User: I have a 64-residue minibinder aimed at a death domain-containing, CRADD-like protein from Eupercaria; the target sequence may be just one domain of it.
Target sequence: MDPVHKDLLRAHRLELSGQLLVTDTIVPLLFQEDVLTEAHVQLIEAQLTDRKRTLKLLDLLPARGPRAFHAFIRALDEYSWVRDRLLLDLQTGPGPGPGTGPGPGPGTGPGPGPEPEPGPSGESRCR
Starting binder: PSEEELERIARRLKRRMKRIAAKPRLSGEDRVELRFLFRQYLKVRRELEALRRARRARRAKKSQ

Co-folded model of the target and the binder:
């Protein structure tokens, strides 16, 4: 997994663990995309709480190859507010410095919601 | 149910789940079906694991 994506998921670890029920649709979808193996599914399902199941999933994803992040994003369709926050933070990104602080946040203006679709924002369709 | 039959059932369930997951957009009905199939798949996998464990235990007894 791309280090930028690893850092993003680490930064949101507590929020994700509190908001997602991963065994509902997320784990089945990741299993079908071969991001999770059967052994991984068993490890996740063995956790005693939903929070721990989510944390176990987040521990496994970084080692699952370059496509694991976008597969995870696709699996968040029912959690669109979580998905959109992750994508927004990814786009405005690792602009870490105070020098970028006045630019990206207020200047982007379209708001926190998904720009035209939950995919990448800023598509040229402002017509 | 034989080990081979359980494996065949598990592969069939996984194929059905894969067809649903491959859709560009999942309906609410698709999500309900995916959850149901996944729960059935896990049930079959647990039965298969139990059968394999029992066969290993029988082999251990025969070697006594």
């Amino acid at each position: 997994m791309d280090p930028v994506h690893k850092d993003l998921l680490r930064a949101h670890r507590l929020e994700l663990s509190g908001q997602l029920l991963v065994t509902d649709t997320i784990v089945p979808l990741l299993f079908q995309e071969d991001v999770l193996t059967e052994a991984h599914v068993q490890l996740i399902e063995a956790q005693l709480t939903d929070r721990k199941r989510t944390l176990k999933l987040l521990d496994l994803l970084p080692a699952r190859g370059p496509r694991a992040f976008h597969a995870f994003i696709r699996a968040l369709d029912e959690y669109s507010w979580v998905r959109d926050r992750l994508l927004l933070d990814l786009q405005t990104g690792p602009g870490p410095g105070p020098g970028t602080g006045p630019g990206p946040g207020p200047g982007t203006g379209p708001g926190p919601g998904p720009e035209p679709e939950p995919g990448p924002s800023g598509e040229s369709r402002c017509r | 149910p034989s080990e081979e039959e359980l494996e065949r059932i598990a592969r069939r369930l996984k194929r059905r789940m894969k067809r649903i997951a491959a859709k560009p957009r999942l309906s609410g009905e698709d999500r309900v079906e995916l959850r149901f199939l996944f729960r059935q798949y896990l049930k079959v996998r647990r039965e298969l694991e139990a059968l394999r464990r029992a066969r290993r235990a029988r082999r251990a007894k025969k070697s006594q």
How does the starting design sit on the target?

Advisor: In the model, two binder helices, joined by a loop, lie against the target. Death domains typically work by pairing with other proteins. Everything here, the structures as well as the direction of each binding change, is computed and has not been confirmed by measurement.

The target offers a greasy patch, V27, P28, L29, F31 and V41, ringed by acids: D24, E33, D34, E38 and E45. From binder helix 1, K14 and M17 rest on the target's F31, M17 and A21 reach its Q32, and K18 hydrogen-bonds to Q32 through its own backbone. In the binder's loop, L26 meets the target's L29. From helix 2, L34 covers P28 and L29, F38 covers V27, P28 and V41, and Y41 leans on F31. Around them, binder arginines face target acids: R31 with D77, R35 with D24, R39 with E45 and R45 with E38. This design is the first parent.

User: Step one is K18→L, in helix 1, where K18's backbone bonds to the target's Q32. Should I expect it to boost binding?

Advisor: No, expect a decline; the variant is predicted to be plainly worse, so the parent stays. The model gives no trustworthy placement for L18, so its contacts can't be read. A likely reason is that leucine gives up a positive charge close to the target's acidic E33 and D34.

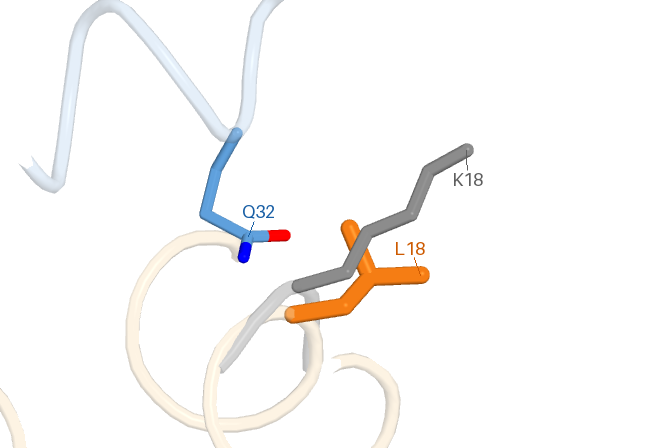
K18→L in close-up with the target's Q32; the old side chain is gray, the new one orange and the target's residues blue. These views use one predicted model apiece and draw its polar contacts as dashes; the description keeps to bonds found in a majority of the models.

User: Next come M17→Y in helix 1 and R31→N in helix 2, together. M17 touches the target's F31 and Q32; R31 touches T25 and E78 and pairs with D77. How would you rate the pair for affinity: positive, negative or null?

Advisor: Negative, most likely, and by a large predicted margin. The parent is kept. Neither new residue settles into a reliable position. Asparagine has no charge to offer the target's D77, which may contribute, but the two mutations can't be separated.

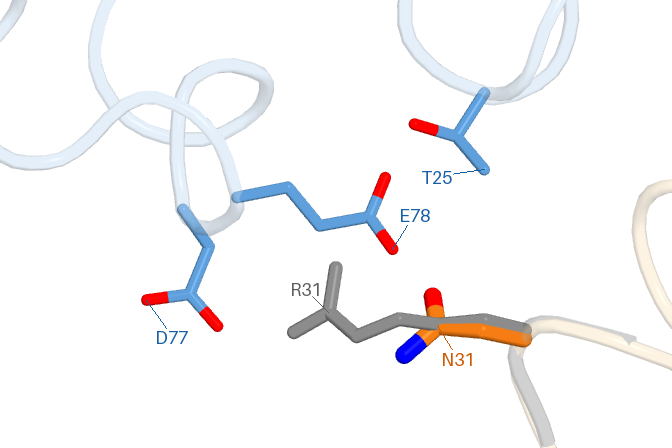
R31→N, laid onto the earlier design's pose, with the target's T25, D77 and E78.

User: Now a single mutation in the loop, L26→V. L26 packs against the target's L29. Is binding preserved?

Advisor: No, it's predicted to be reduced, plainly though not drastically, and the parent holds its place. The model can't place V26 with confidence. Valine is still greasy but smaller than leucine, so it probably fills the space beside the target's L29 less well.

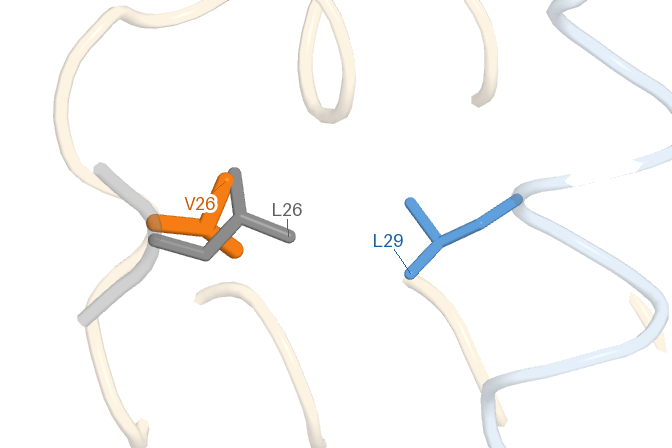
L26→V in close-up with the target's L29.

User: Then three at once: L26→I in the loop, with F38→Q and R45→A in helix 2. L26 sits on the target's L29, F38 on V27, P28 and V41, and R45 pairs with E38. Does this variant bind more or less avidly than the parent?

Advisor: Less avidly, by a wide predicted margin, so it is set aside. None of the three new side chains has a dependable position. A polar glutamine is a poor match for the greasy surface under F38, which is a plausible cause, though the other two mutations share the blame.

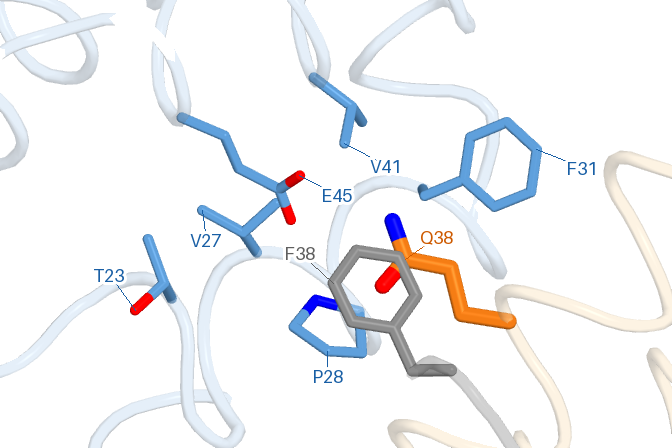
F38→Q in close-up with the target's T23, V27, P28, F31, V41 and E45.

User: Next is Y41→A alone, in helix 2, where Y41 packs on the target's F31. Tighter, looser or the same?

Advisor: Tighter, and the predicted gain is large. This variant becomes the parent. A41 still touches F31, while the neighbors gain: K14 now also covers the target's Q32, M17 reaches P28, and K18's side chain hydrogen-bonds to Q32's backbone. R31 loses its salt bridge with D77. The likely reason is size: the bulky tyrosine may have held the helices off, and alanine lets them settle closer.

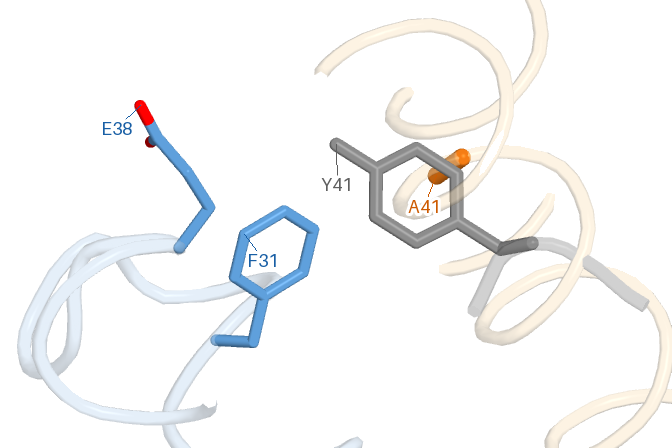
Y41→A in close-up with the target's F31 and E38.

User: Working from that new parent, take K14→D in helix 1. What does K14 do there, and is the mutation good or bad for binding?

Advisor: K14 packs on the target's F31 and Q32 and forms a salt bridge with D34. The swap is bad: a large predicted loss, so the parent stays. D14 only grazes Q32, and M17 loses its contact with P28. Charge is the simplest explanation, since an aspartate facing the target's D34 would repel it where lysine attracts.

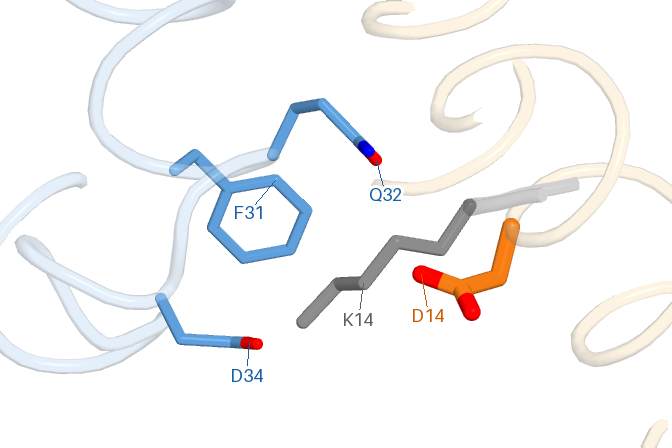
K14→D in close-up with the target's F31, Q32 and D34.

User: What about K14→R together with L42→F and R45→P in helix 2? In this parent L42 touches the target's F31, E38 and V41, and R45 packs on E38. Should I expect a boost?

Advisor: No, expect a decline, and a steep one by prediction. The parent is unchanged. The model finds no settled arrangement for any of the three. K14→R keeps the positive charge, so the more suspect change is proline, which tends to break helices, but nothing here isolates it.

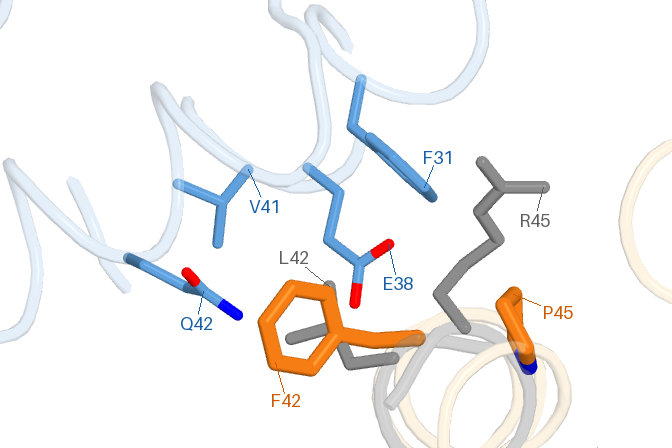
L42→F and R45→P in close-up with the target's F31, E38, V41 and Q42.

User: Now F38→N by itself, in the middle of helix 2. F38 lies on the target's V27, P28, F31 and V41. Positive, negative or null for affinity?

Advisor: Negative, most likely, with a large predicted drop; the parent remains. N38 has no reliable placement. As a lone mutation this one is informative: a small polar side chain probably can't replace a ring that covers four greasy target residues.

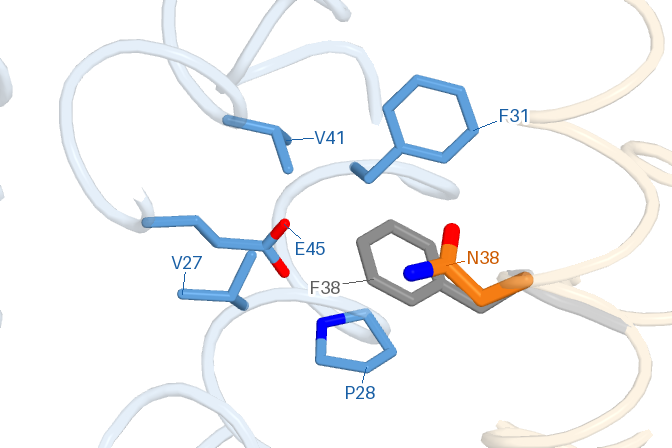
F38→N, laid onto the earlier design's pose, with the target's V27, P28, F31, V41 and E45.

User: The next step pairs M17→S in helix 1 with R25→Y in the loop. M17 touches the target's P28, F31 and Q32, while R25 has no lasting contact. Is binding preserved?

Advisor: No, it's predicted to be greatly reduced, and the parent carries on. S17 keeps only Q32, and Y25 finds nothing steady. K14 comes away from F31 and K18 from Q32, while R45 picks up F31 and D34, and R46 picks up E38. Serine is small and polar, so it likely leaves the greasy patch poorly covered, though R25→Y may matter too.

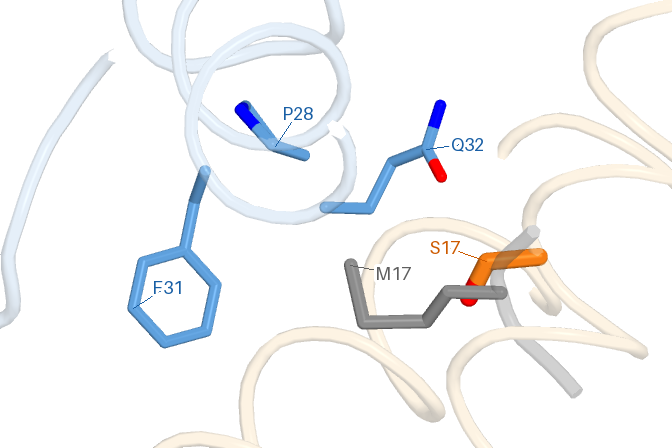
M17→S in close-up with the target's P28, F31 and Q32.

User: Two greasy swaps in helix 1 follow: M17→F and A21→V. A21 rests on the target's Q32, and M17 is as before. More or less avid than the parent?

Advisor: Less avid, by a large predicted margin, so the parent is kept. The binder shifts on the target. F17 touches P28, L29 and Q32, and V21 touches T25 and L29, but K14 loses both F31 and its salt bridge with D34. New pairings, K18 with E33 and R31 with D24, don't rescue the prediction. The added bulk probably pushes helix 1 out of place; which mutation does more is unclear.

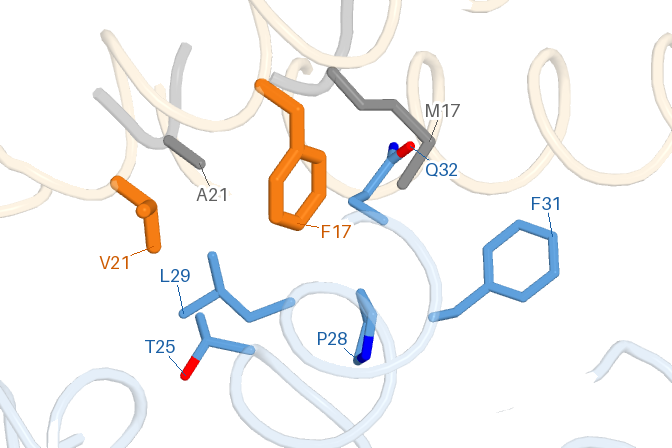
M17→F and A21→V in close-up with the target's T25, P28, L29, F31 and Q32.

User: Then K14→L in helix 1 with R35→Q and F38→Y in helix 2. K14 pairs with the target's D34, R35 with D24, and F38 covers the greasy patch. Tighter, looser or the same?

Advisor: Looser, and the predicted loss is large. The parent stands. No new side chain has a position worth trusting. Two positive charges that faced target acids are gone, which probably hurts; the effect of F38→Y can't be teased out.

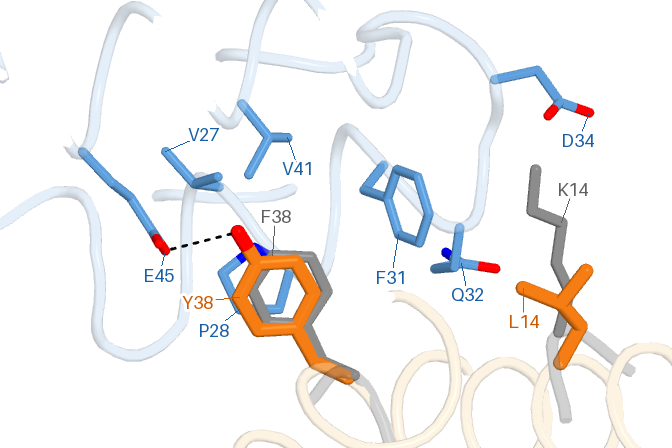
K14→L and F38→Y in close-up with the target's V27, P28, F31, Q32, D34, V41 and E45.

User: Next, two lysines in helix 2: L34→K and R39→K. L34 packs on the target's P28 and L29, and R39 pairs with E45. Good or bad for binding?

Advisor: Bad, with a large predicted loss, and the parent doesn't change. Neither lysine is placed with confidence. R39→K keeps its charge, so the likelier trouble is L34→K, which sets a charged side chain against greasy P28 and L29. That remains a guess, because they were changed together.

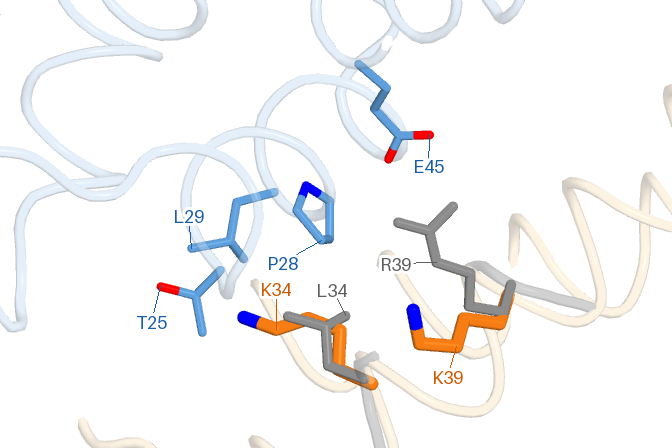
L34→K and R39→K, laid onto the earlier design's pose, with the target's T25, P28, L29 and E45.

User: Now K18→R in helix 1, with R31→H and L34→W in helix 2. K18 holds the target's Q32, R31 touches T25 and pairs with E78, and L34 covers P28 and L29. Should I expect a boost?

Advisor: Yes, a boost is likely: the variant is predicted to be plainly better and becomes the new parent. R18 keeps Q32 and adds salt bridges with the target's E33 and D34. W34 still covers P28 and L29, and adds T25 and a hydrogen bond to Q32. H31 makes only light contact with D24 and T25. Some packing by M17, A21 and F38 is lost. The broad tryptophan and the well-paired arginine look like the helpful features, but the three arrive together.

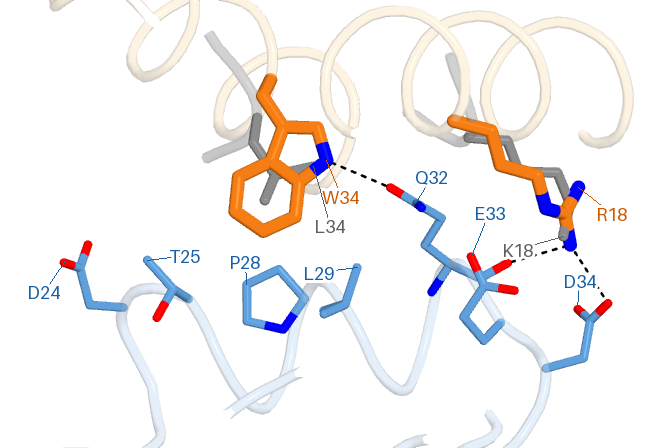
K18→R and L34→W in close-up with the target's D24, T25, P28, L29, Q32, E33 and D34.

User: From this parent, try K14→G in helix 1 with R39→P and R45→K in helix 2. K14 packs on the target's F31, bonds to its backbone and pairs with D34; R39 pairs with E45; R45 packs on E38. How do you rate the set?

Advisor: Negative, most likely, and strongly so by prediction; the parent is retained. The binder lands in a different pose. G14 scarcely meets the target's S80 and W81, P39 has no lasting contact, and K45 goes to E78 and Y79. Glycine has no side chain to do K14's work, and both glycine and proline tend to weaken helices, so either could be responsible.

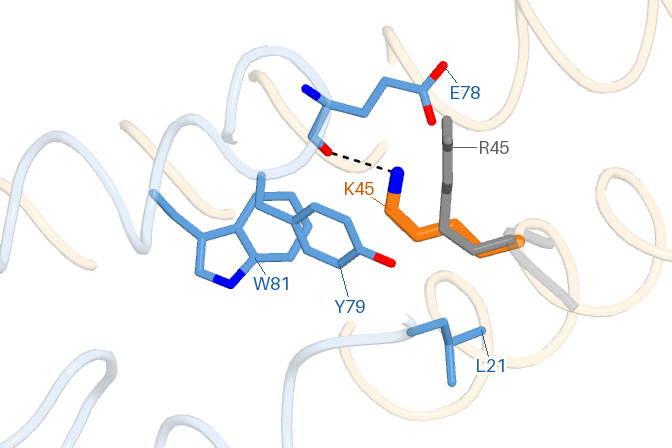
R45→K, with the old binder laid onto the new pose, and the target's L21, E78, Y79 and W81.

User: Next, R45→A and L51→V, both in helix 2. R45 packs on the target's E38, and L51 has no steady contact. Is binding preserved?

Advisor: Preserved and improved, plainly, in the prediction, so this is the parent from here. A45 still packs on E38, V51 touches nothing steadily, and F38 gives up V41. The contacts don't explain the gain, and neither mutation can claim it alone.

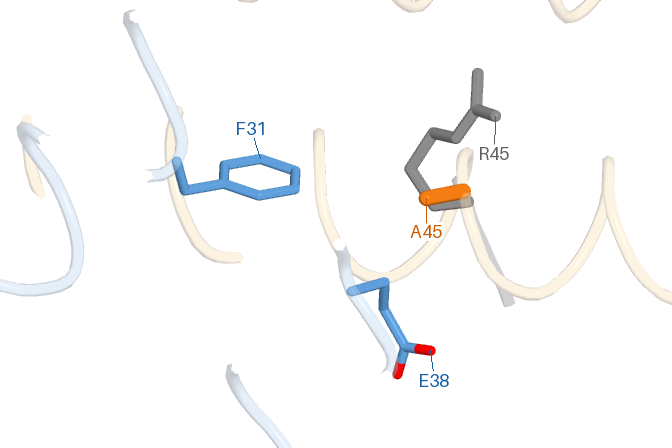
R45→A in close-up with the target's F31 and E38.

User: Then helix 1 again: K14→I and R18→Y. K14 packs on the target's F31 and Q32 and pairs with D34; R18 holds Q32 and pairs with E33 and D34. More or less avid than the parent?

Advisor: Less avid, with a large predicted loss, and the parent stays. The model is unsure where either new residue goes. Together they remove both positive charges facing the target's E33 and D34, which is the probable cause.

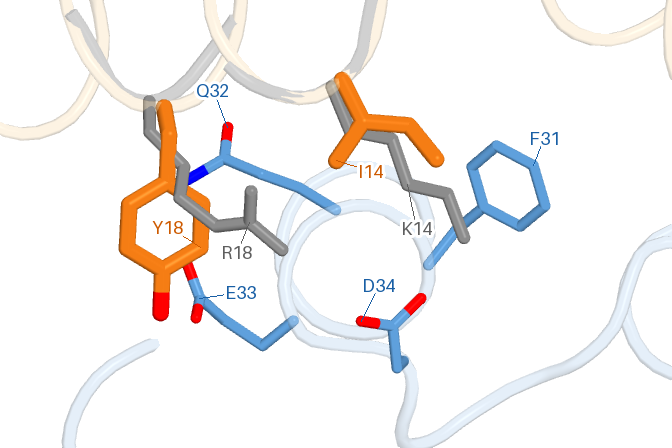
K14→I and R18→Y, laid onto the earlier design's pose, with the target's F31, Q32, E33 and D34.

User: Last, R39→E alone, in helix 2, where R39 pairs with the target's E45. Tighter, looser or the same?

Advisor: About the same, by prediction, so the parent is kept. E39 has no steady contact. Reversing a charge beside an acid would normally be expected to cost something; since it doesn't here, the R39 salt bridge probably contributes little.

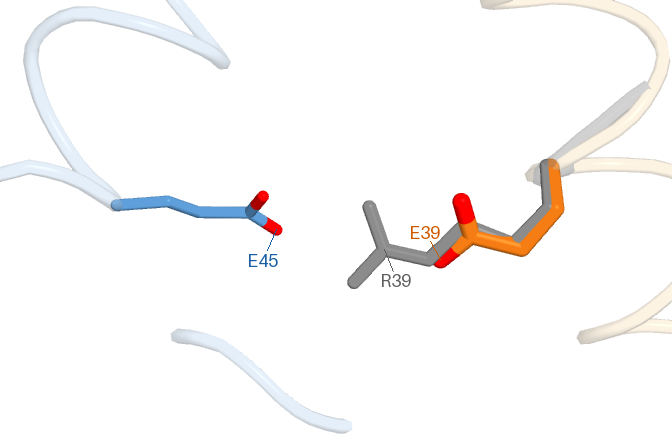
R39→E in close-up with the target's E45.

User: So which design comes out on top?

Advisor: The parent from the R45→A and L51→V step. Against the start it carries Y41→A, K18→R, R31→H, L34→W, R45→A and L51→V, and it is predicted to bind far better, through a confidently modeled interface. Whether it really binds is unknown.
Final design: PSEEELERIARRLKRRMRRIAAKPRLSGEDHVEWRFLFRQALKVARELEAVRRARRARRAKKSQ

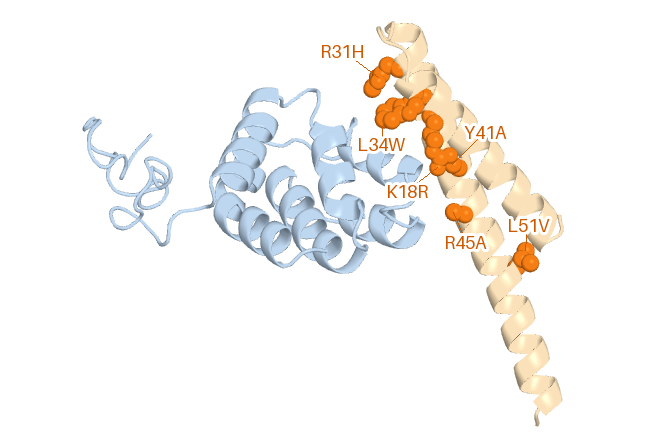
The whole final complex, with the target pale blue, the binder pale orange and the side chains that differ from the start as orange spheres.

User: What does this target want from a binder?

Advisor: The predictions favor a greasy center with positive charge beside it. At the center, binder position 38 needs a large greasy ring over the target's P28 and F31; asparagine alone costs a great deal. Position 34 suits a broad greasy side chain on P28 and L29: tryptophan arrives with a gain and lysine with a loss, each in company. In the loop, leucine at 26 beats the smaller valine.

Position 41 wants to be small. Replacing tyrosine with alanine is the clearest single gain, a reminder that a residue in contact can still be in the way.

In helix 1, keep positive charge at 14 and 18, facing the target's E33 and D34. Aspartate at 14 and leucine at 18 each hurt alone, and arginine at 18 comes with a gain, though not by itself. Methionine at 17 is best left alone: tyrosine, serine and phenylalanine all accompany large losses, always with a second mutation.

Position 39 looks tolerant, so its salt bridge with E45 is a weak place to invest. Position 45 is unsettled, since alanine appears in both a losing and a winning set. Above all, avoid polar side chains over the greasy patch, negative charge near D34, and bulk where the helices need to sit close.